# Side-chain replacements in a nanobody modelled against Protein apl

The target was Protein apl, or possibly one domain of it, with the sequence: MASEIAIIKVPAPIVTLQQFAELEGVSERTAYRWTTGDNPCVPIEPRTIRKGCKKAGGPIRIYYARWKEEQLRKALGHSRFQLVIGA

The binder, a nanobody (VHH) of 115 residues, began as: EVQLVESGGGLVQAGESLRLSCAASGSTSGIQVMGWYRQPPGKQREGVAAIILEEQLSYAESVKGRFAISKANAKNTVYLQMNSLRPEDTAVYYCKVLKGIDFYWGQGTQVTVSS

The two are predicted to dock like this:
């Protein structure tokens, strides 16, 4: 009653692929497809492509707070909520 | 792959109450948002109420204090208790679900509030 907006806590602004899968309740295979598949829809930090390689290497790190805010805005139809970083 | 079934709409007089239900079936694990939108006659669809991450509640300002959203823990069913109804609450009410990156809508249920 006192608060007019929802407060949504996320653990970090950037998370690993495994953390993302756990947070979103999906398999790591699904998380991989959403970040690095043919039509990625979850934004990640750019990764290094080594000379002679066609694919980027290194760990997948996801812009989680940015992505989650976008998903919630779409789901609610408004921006009257606040994401807060931390445990 | 999620199916949504709304029920509970109807015709009531101003000041009365209605309770809407939305049951989700199919692949329902991983649902993150369940909620209600409405489309008044001649207007765009607008958000009404939602349960976010099974804990946080969100309400449109125009219904705050009159409407209450709740969820049955075992059933993937969300309820909208609508009290003190006004003619301006007349609309088609839609259930909406976010699962992963996908959004699902119900077919809608008509609520009509006469003076």

The site comprised the target's helical residues Leu23, Glu24, Trp34, Trp67, Lys68, Gln71, Leu72 and Lys74 to Leu76, a strand from Ala6 to Ile8, and nearby loops. Residues are numbered sequentially along each chain, not by an antibody scheme. All structures and binding effects reported here were computed, and none was measured. The starting design, which could not be placed reliably on the target, served as the first lead.

## 1. Position 53

Glutamate in place of Leu53, in the binder's CDR2, was predicted to benefit binding. The complex now had a defined arrangement, in which Glu53 formed a salt bridge with target Lys68. Leucine cannot pair with a charge, so this bridge plausibly helped to locate the binder. The candidate became the current lead.

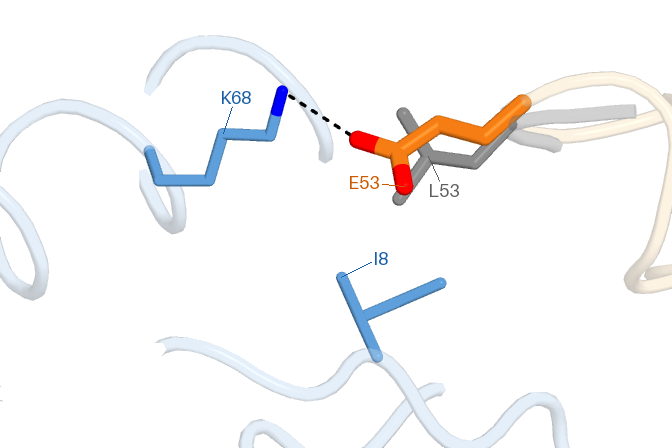
Glutamate in place of Leu53 near target Ile8 and Lys68, with the old side chain gray, the new one orange and target residues blue. The close-ups each come from a single predicted structure, whose polar contacts are dashed; the description keeps to bonds found in a majority of the models.

## 2. Positions 50, 57, 96 and 103

The binder bearing isoleucine in place of Ala50, valine in place of Leu57, leucine in place of Lys96 and proline in place of Phe103 was predicted to engage the target far less tightly than the current lead. In CDR2, Ala50 and Leu57 had only grazed target Leu76 and Ala6, respectively. In CDR3, Lys96 had hydrogen-bonded to the target's Lys74 backbone, and Phe103 had rested against Lys74 and Ala75. The candidate had no dependable placement and was discarded. Leucine's side chain cannot donate a hydrogen bond and proline constrains the backbone, but no single replacement could be blamed.

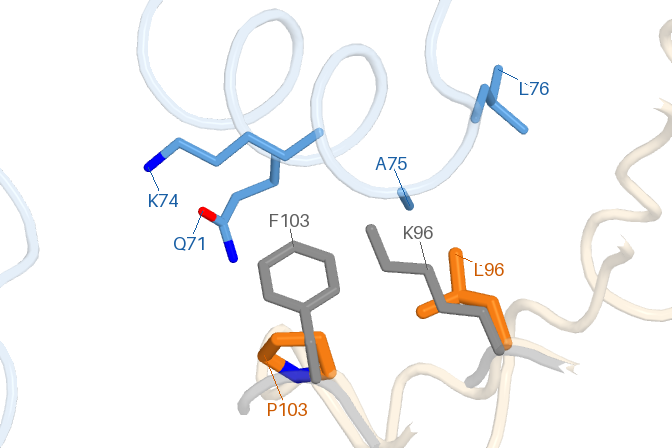
Proline in place of Phe103 and leucine in place of Lys96, overlaid on the earlier pose beside target Gln71, Lys74, Ala75 and Leu76.

## 3. Position 101

With methionine in place of Ile101, in CDR3, predicted binding moved downward. Isoleucine had lain against target Trp34 and Cys41, whereas the methionine candidate could not be positioned with confidence. Both residues are hydrophobic, so the longer, more flexible chain may have fitted this surface less well. Isoleucine was retained.

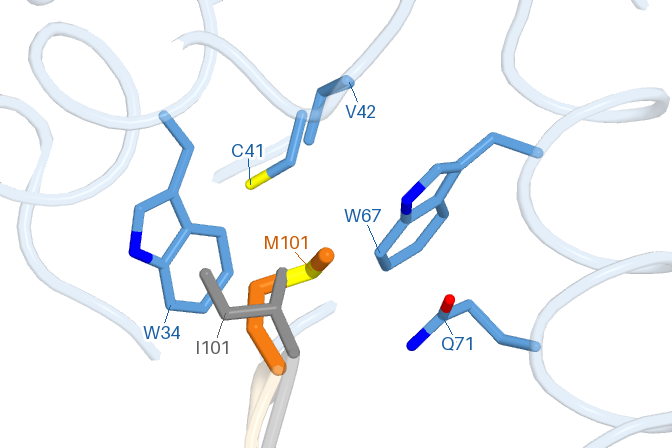
Methionine in place of Ile101, near target Trp34, Cys41 and Trp67.

## 4. Position 101

Valine in place of Ile101 was modelled next, and it appeared to leave binding essentially unaffected. Valine preserved the contacts with target Trp34 and Cys41. Like isoleucine, and unlike methionine, it branches at the β-carbon, suggesting that a compact shape mattered more than one additional carbon. The current lead was unchanged.

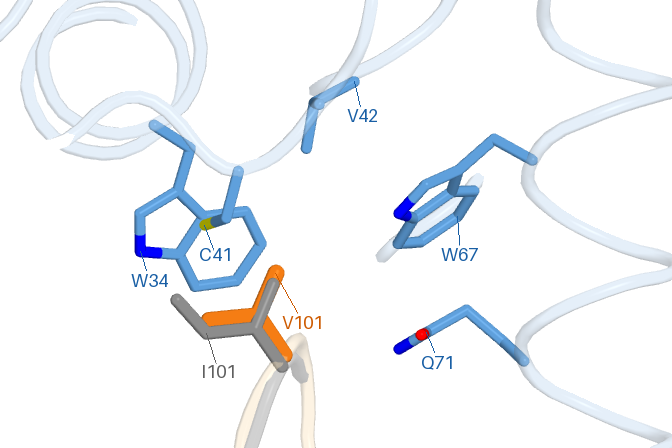
Valine in place of Ile101, near target Trp34, Cys41 and Trp67.

## 5. Position 58

Alanine in place of Ser58, in CDR2, produced much weaker predicted binding. Serine had touched target Leu76 and hydrogen-bonded to His78, and without it no reliable complex emerged. Alanine lacks only the hydroxyl, which pointed to a need for that small polar group. Serine stayed.

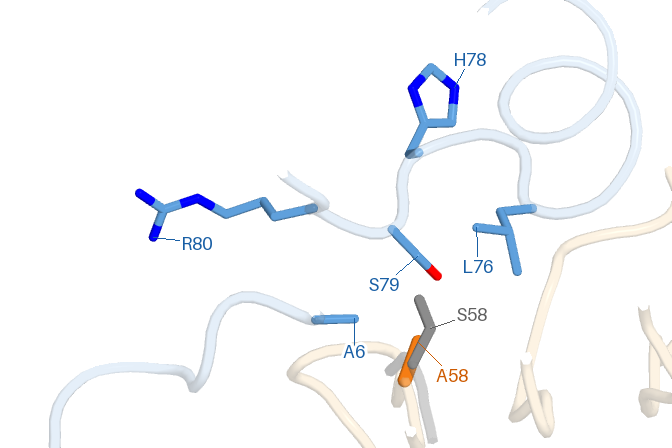
Alanine in place of Ser58, near target Leu76, His78 and Arg80.

## 6. Positions 98, 100, 101 and 103

Asparagine in place of both Leu98 and Gly100, arginine in place of Ile101 and tyrosine in place of Phe103 were together predicted to be detrimental. In the current lead, Leu98 met target Gln71 and Ala75, the Gly100 backbone hydrogen-bonded to Gln71, Ile101 met Trp34 and Cys41, and Phe103 met Lys74 and Ala75. The candidate's position was uncertain, and it was set aside. A more polar CDR3 probably suited these largely nonpolar contacts poorly, although the individual effects could not be separated.

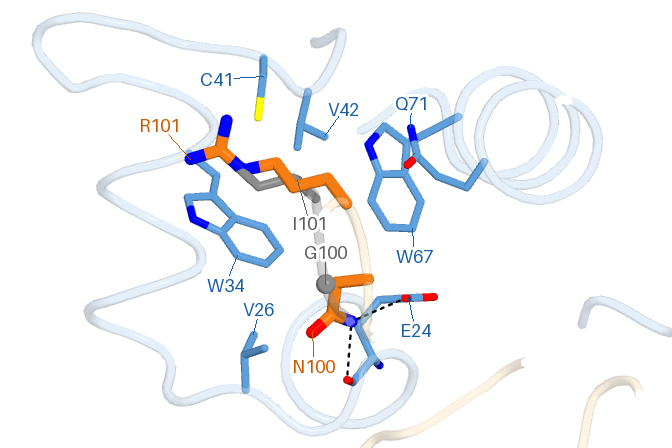
Arginine in place of Ile101 and asparagine in place of Gly100, near target Glu24, Trp34, Trp67 and Gln71.

## 7. Position 98

The binder bearing isoleucine in place of Leu98 was predicted to hold the target far less tightly than the current lead. Leucine had fitted against target Gln71 and Ala75, but its isomer yielded no trustworthy arrangement. Moving the branch closer to the backbone may have crowded the helix or altered the CDR3 loop. Leucine was kept.

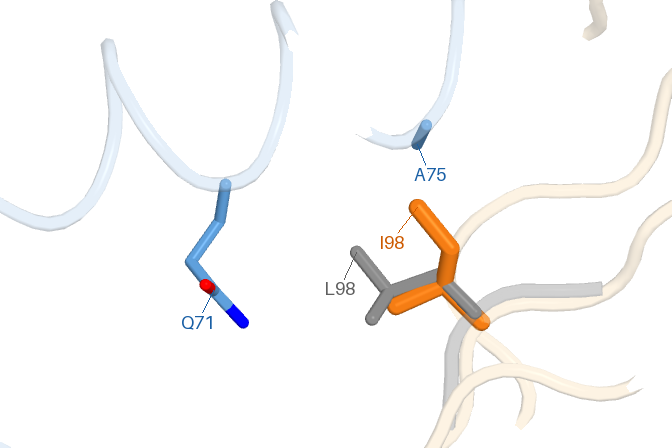
Isoleucine in place of Leu98, overlaid on the earlier pose beside target Gln71 and Ala75.

## 8. Position 100

For valine in place of Gly100, the predicted direction of binding was upward. The backbone hydrogen bond to target Gln71 persisted, while the new side chain reached Glu24, Trp34 and Trp67. Valine apparently covered aromatic surface that glycine, having no side chain, had left unused. This candidate became the current lead.

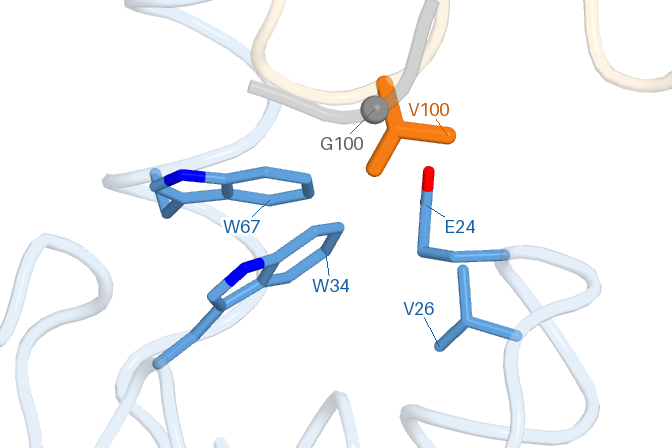
Valine in place of Gly100, near target Glu24, Val26, Trp34 and Trp67.

## 9. Position 58

When glutamate in place of Ser58 was modelled, it appeared to impair binding severely. Serine's contact with target Leu76 and hydrogen bond to His78 gave way to a complex with no settled geometry. Glutamate can accept hydrogen bonds, but it is larger and charged. Taken with alanine, it suggested that the position required both small size and a hydroxyl. The replacement was dropped.

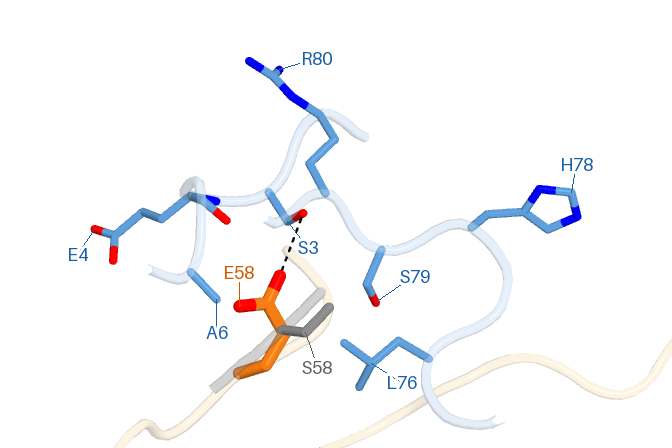
Glutamate in place of Ser58, near target Glu4, Leu76, His78 and Arg80.

## 10. Position 32

Lysine in place of Gln32, in CDR1, produced tighter predicted binding. Glutamine had hydrogen-bonded to target Glu24; lysine lay along that residue and bonded to its backbone. A positive charge near this acidic residue may have helped, although no salt bridge was seen. Binder Ser58 lost its bond to target His78, so that particular pairing seemed dispensable. The candidate took over as the current lead.

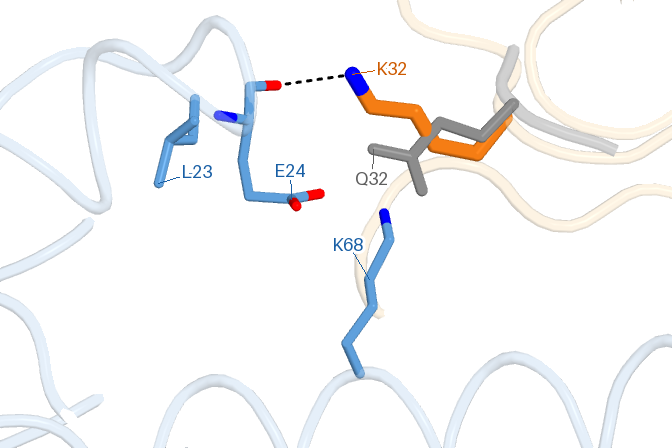
Lysine in place of Gln32, near target Leu23, Glu24 and Lys68.

## 11. Position 33

Phenylalanine in place of Val33, also in CDR1, was predicted to be strongly detrimental. Valine had sat against target Ala75, whereas the aromatic candidate could not be docked convincingly. Alanine's short side chain allows a close approach to the helix, which probably left too little room for a ring. Valine remained.

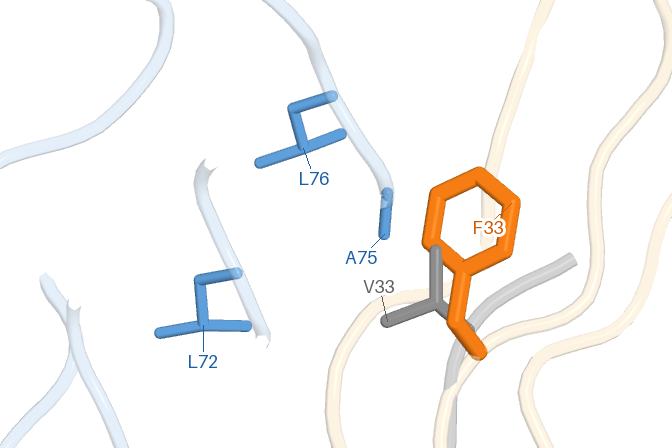
Phenylalanine in place of Val33, near target Leu72, Ala75 and Leu76.

## 12. Position 56

The binder bearing histidine in place of Gln56, in CDR2, was predicted to engage the target about as tightly as the current lead. Glutamine had run along target Ala6, Ile7 and Ile8 and hydrogen-bonded to the Ile7 backbone. Histidine kept that bond but otherwise touched only Ile8, while binder Ser58 regained its bond to target His78. Either polar side chain seemed able to serve the strand, and glutamine was carried forward.

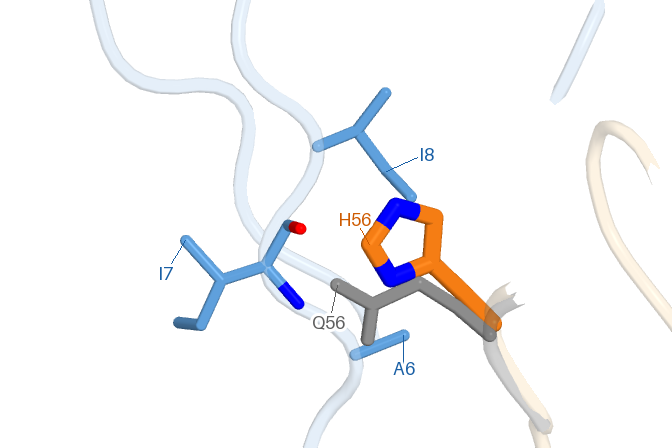
Histidine in place of Gln56, beside target Ala6, Ile7 and Ile8.

## 13. Position 103

Tyrosine in place of Phe103, this time alone, shifted predicted binding downward. The ring still contacted target Lys74 and Ala75, and tyrosine added a hydrogen bond to the Gln71 backbone. Binder Ser58 again bonded to target His78, but the Val100 backbone lost its bond to target Gln71. The added hydroxyl may have disturbed the neighbouring loop at a cost exceeding its gain. The current lead stood.

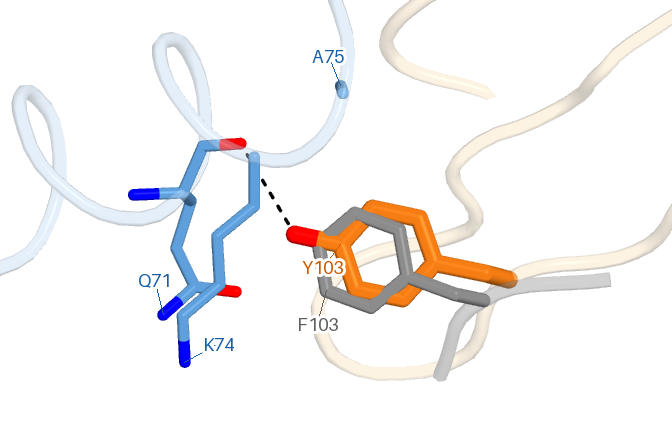
Tyrosine in place of Phe103, near target Gln71, Lys74 and Ala75.

## 14. Positions 34, 55, 96 and 103

The next model combined tryptophan in place of Met34, aspartate in place of Glu55, histidine in place of Lys96 and leucine in place of Phe103, and it appeared to enhance binding. Binder positions 34 (CDR1) and 55 (CDR2) made no persistent target contact before or after. His96 hydrogen-bonded to the backbone of target Ala75 rather than Lys74, and Leu103 maintained the contacts with both residues.

Elsewhere, binder Ile101 gained contact with target Trp67 and a backbone hydrogen bond to Lys74. In the framework, Tyr37 lost its bond to the target's Lys74 backbone and its contact with Gly77, and Lys64 lost a salt bridge with target Glu4. CDR3 may have settled more favorably against the helix, but credit could not be assigned to any one replacement. All four entered the current lead.

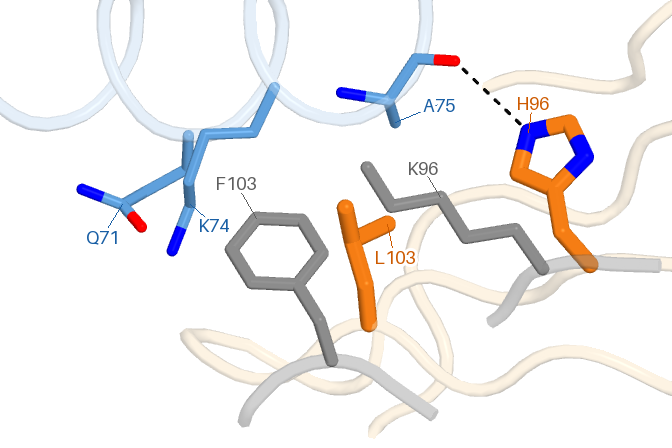
Leucine in place of Phe103 and histidine in place of Lys96, near target Gln71, Lys74 and Ala75.

## 15. Position 98

Isoleucine in place of Leu98, revisited in this altered background, produced far weaker predicted binding. Leucine had still been resting on target Gln71 and Ala75, and isoleucine again left the binder without a credible placement. The repetition strengthened the inference that leucine's shape mattered beyond its hydrophobicity, and leucine was preserved.

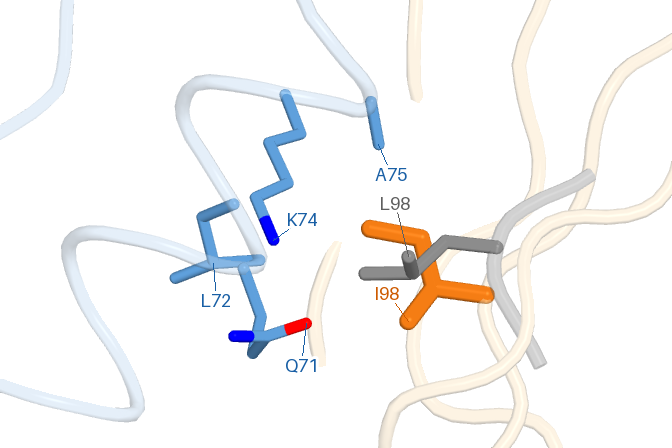
Isoleucine in place of Leu98, near target Gln71, Leu72, Lys74 and Ala75.

## 16. Position 100

Glycine in place of Val100, a return to the original residue, was predicted to be detrimental. Valine had been contacting target Val26, Trp34 and Trp67; glycine offered only a backbone hydrogen bond to Gln71. Binder Ile101 exchanged target Trp67 for Cys41, Lys32 moved its backbone-directed bond from target Glu24 to Leu23, and Lys64 recovered its salt bridge with target Glu4. These adjustments apparently did not compensate for the lost hydrophobic contact, and valine was retained.

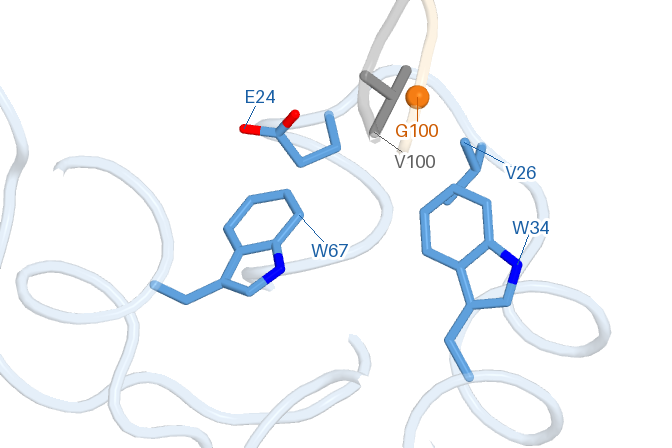
Glycine in place of Val100, near target Glu24, Val26, Trp34 and Trp67.

## 17. Position 52

The binder bearing leucine in place of Ile52, in CDR2, was predicted to engage the target less tightly than the current lead. Isoleucine had bridged target Ile8 and Leu76. Leucine touched both and also reached Ala6, while binder Gln56 lost contact with target Ile8. The different branching may have displaced that neighbour, though the contacts did not clearly explain the decline. Isoleucine was kept.

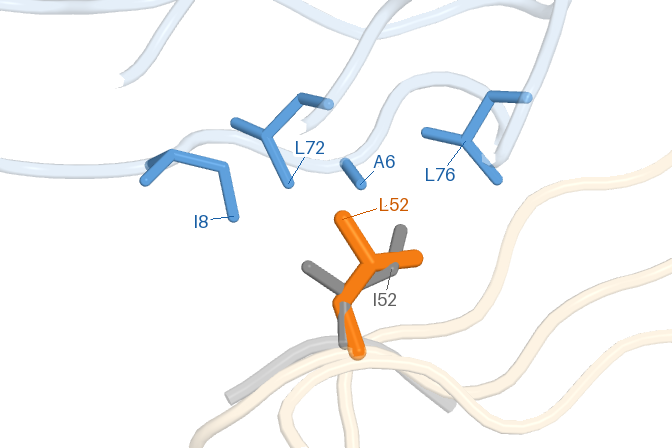
Leucine in place of Ile52, near target Ala6, Ile8, Leu72 and Leu76.

## The resulting design and the target's preferences

The best design overall was candidate 14, which differed from the start by Lys32, Trp34, Glu53, Asp55, His96, Val100 and Leu103. It was predicted to bind far better than the starting design, with moderate confidence in the modelled interface.

Its sequence was: EVQLVESGGGLVQAGESLRLSCAASGSTSGIKVWGWYRQPPGKQREGVAAIIEEDQLSYAESVKGRFAISKANAKNTVYLQMNSLRPEDTAVYYCHVLKVIDLYWGQGTQVTVSS

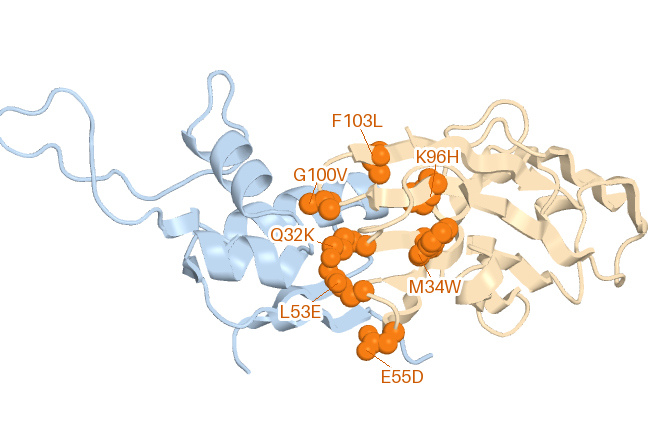
The final complex, with the target pale blue, the binder pale orange and side chains that differ from the start as orange spheres.

The predictions favored compact hydrophobic side chains over the target's Trp34 and Trp67: valine at binder position 100, and isoleucine or valine at 101. Along the target helix from Gln71 to Leu76, they favored Val33, Leu98 and Ile52, the last also reaching target Ile8. A nonpolar residue at 103 and a hydrogen-bonding residue at 96 completed this face, although leucine and histidine there were supported only as part of a group.

Among polar residues, the predictions favored binder Glu53 opposite target Lys68, despite its proximity to the like-charged Glu24, and binder Lys32 beside that Glu24. Glutamine or histidine at 56 served the target's Ile7 backbone. Serine was preferred at 58, where it ultimately bonded to the target's Arg80 backbone.

The replacements to avoid, on these predictions, were an aromatic ring at 33, alanine or glutamate at 58, glycine at 100, methionine at 101 and tyrosine at 103. Even exchanging leucine and isoleucine was unfavorable at 52 and strongly so at 98, suggesting that this target selected for side-chain shape as well as hydrophobicity.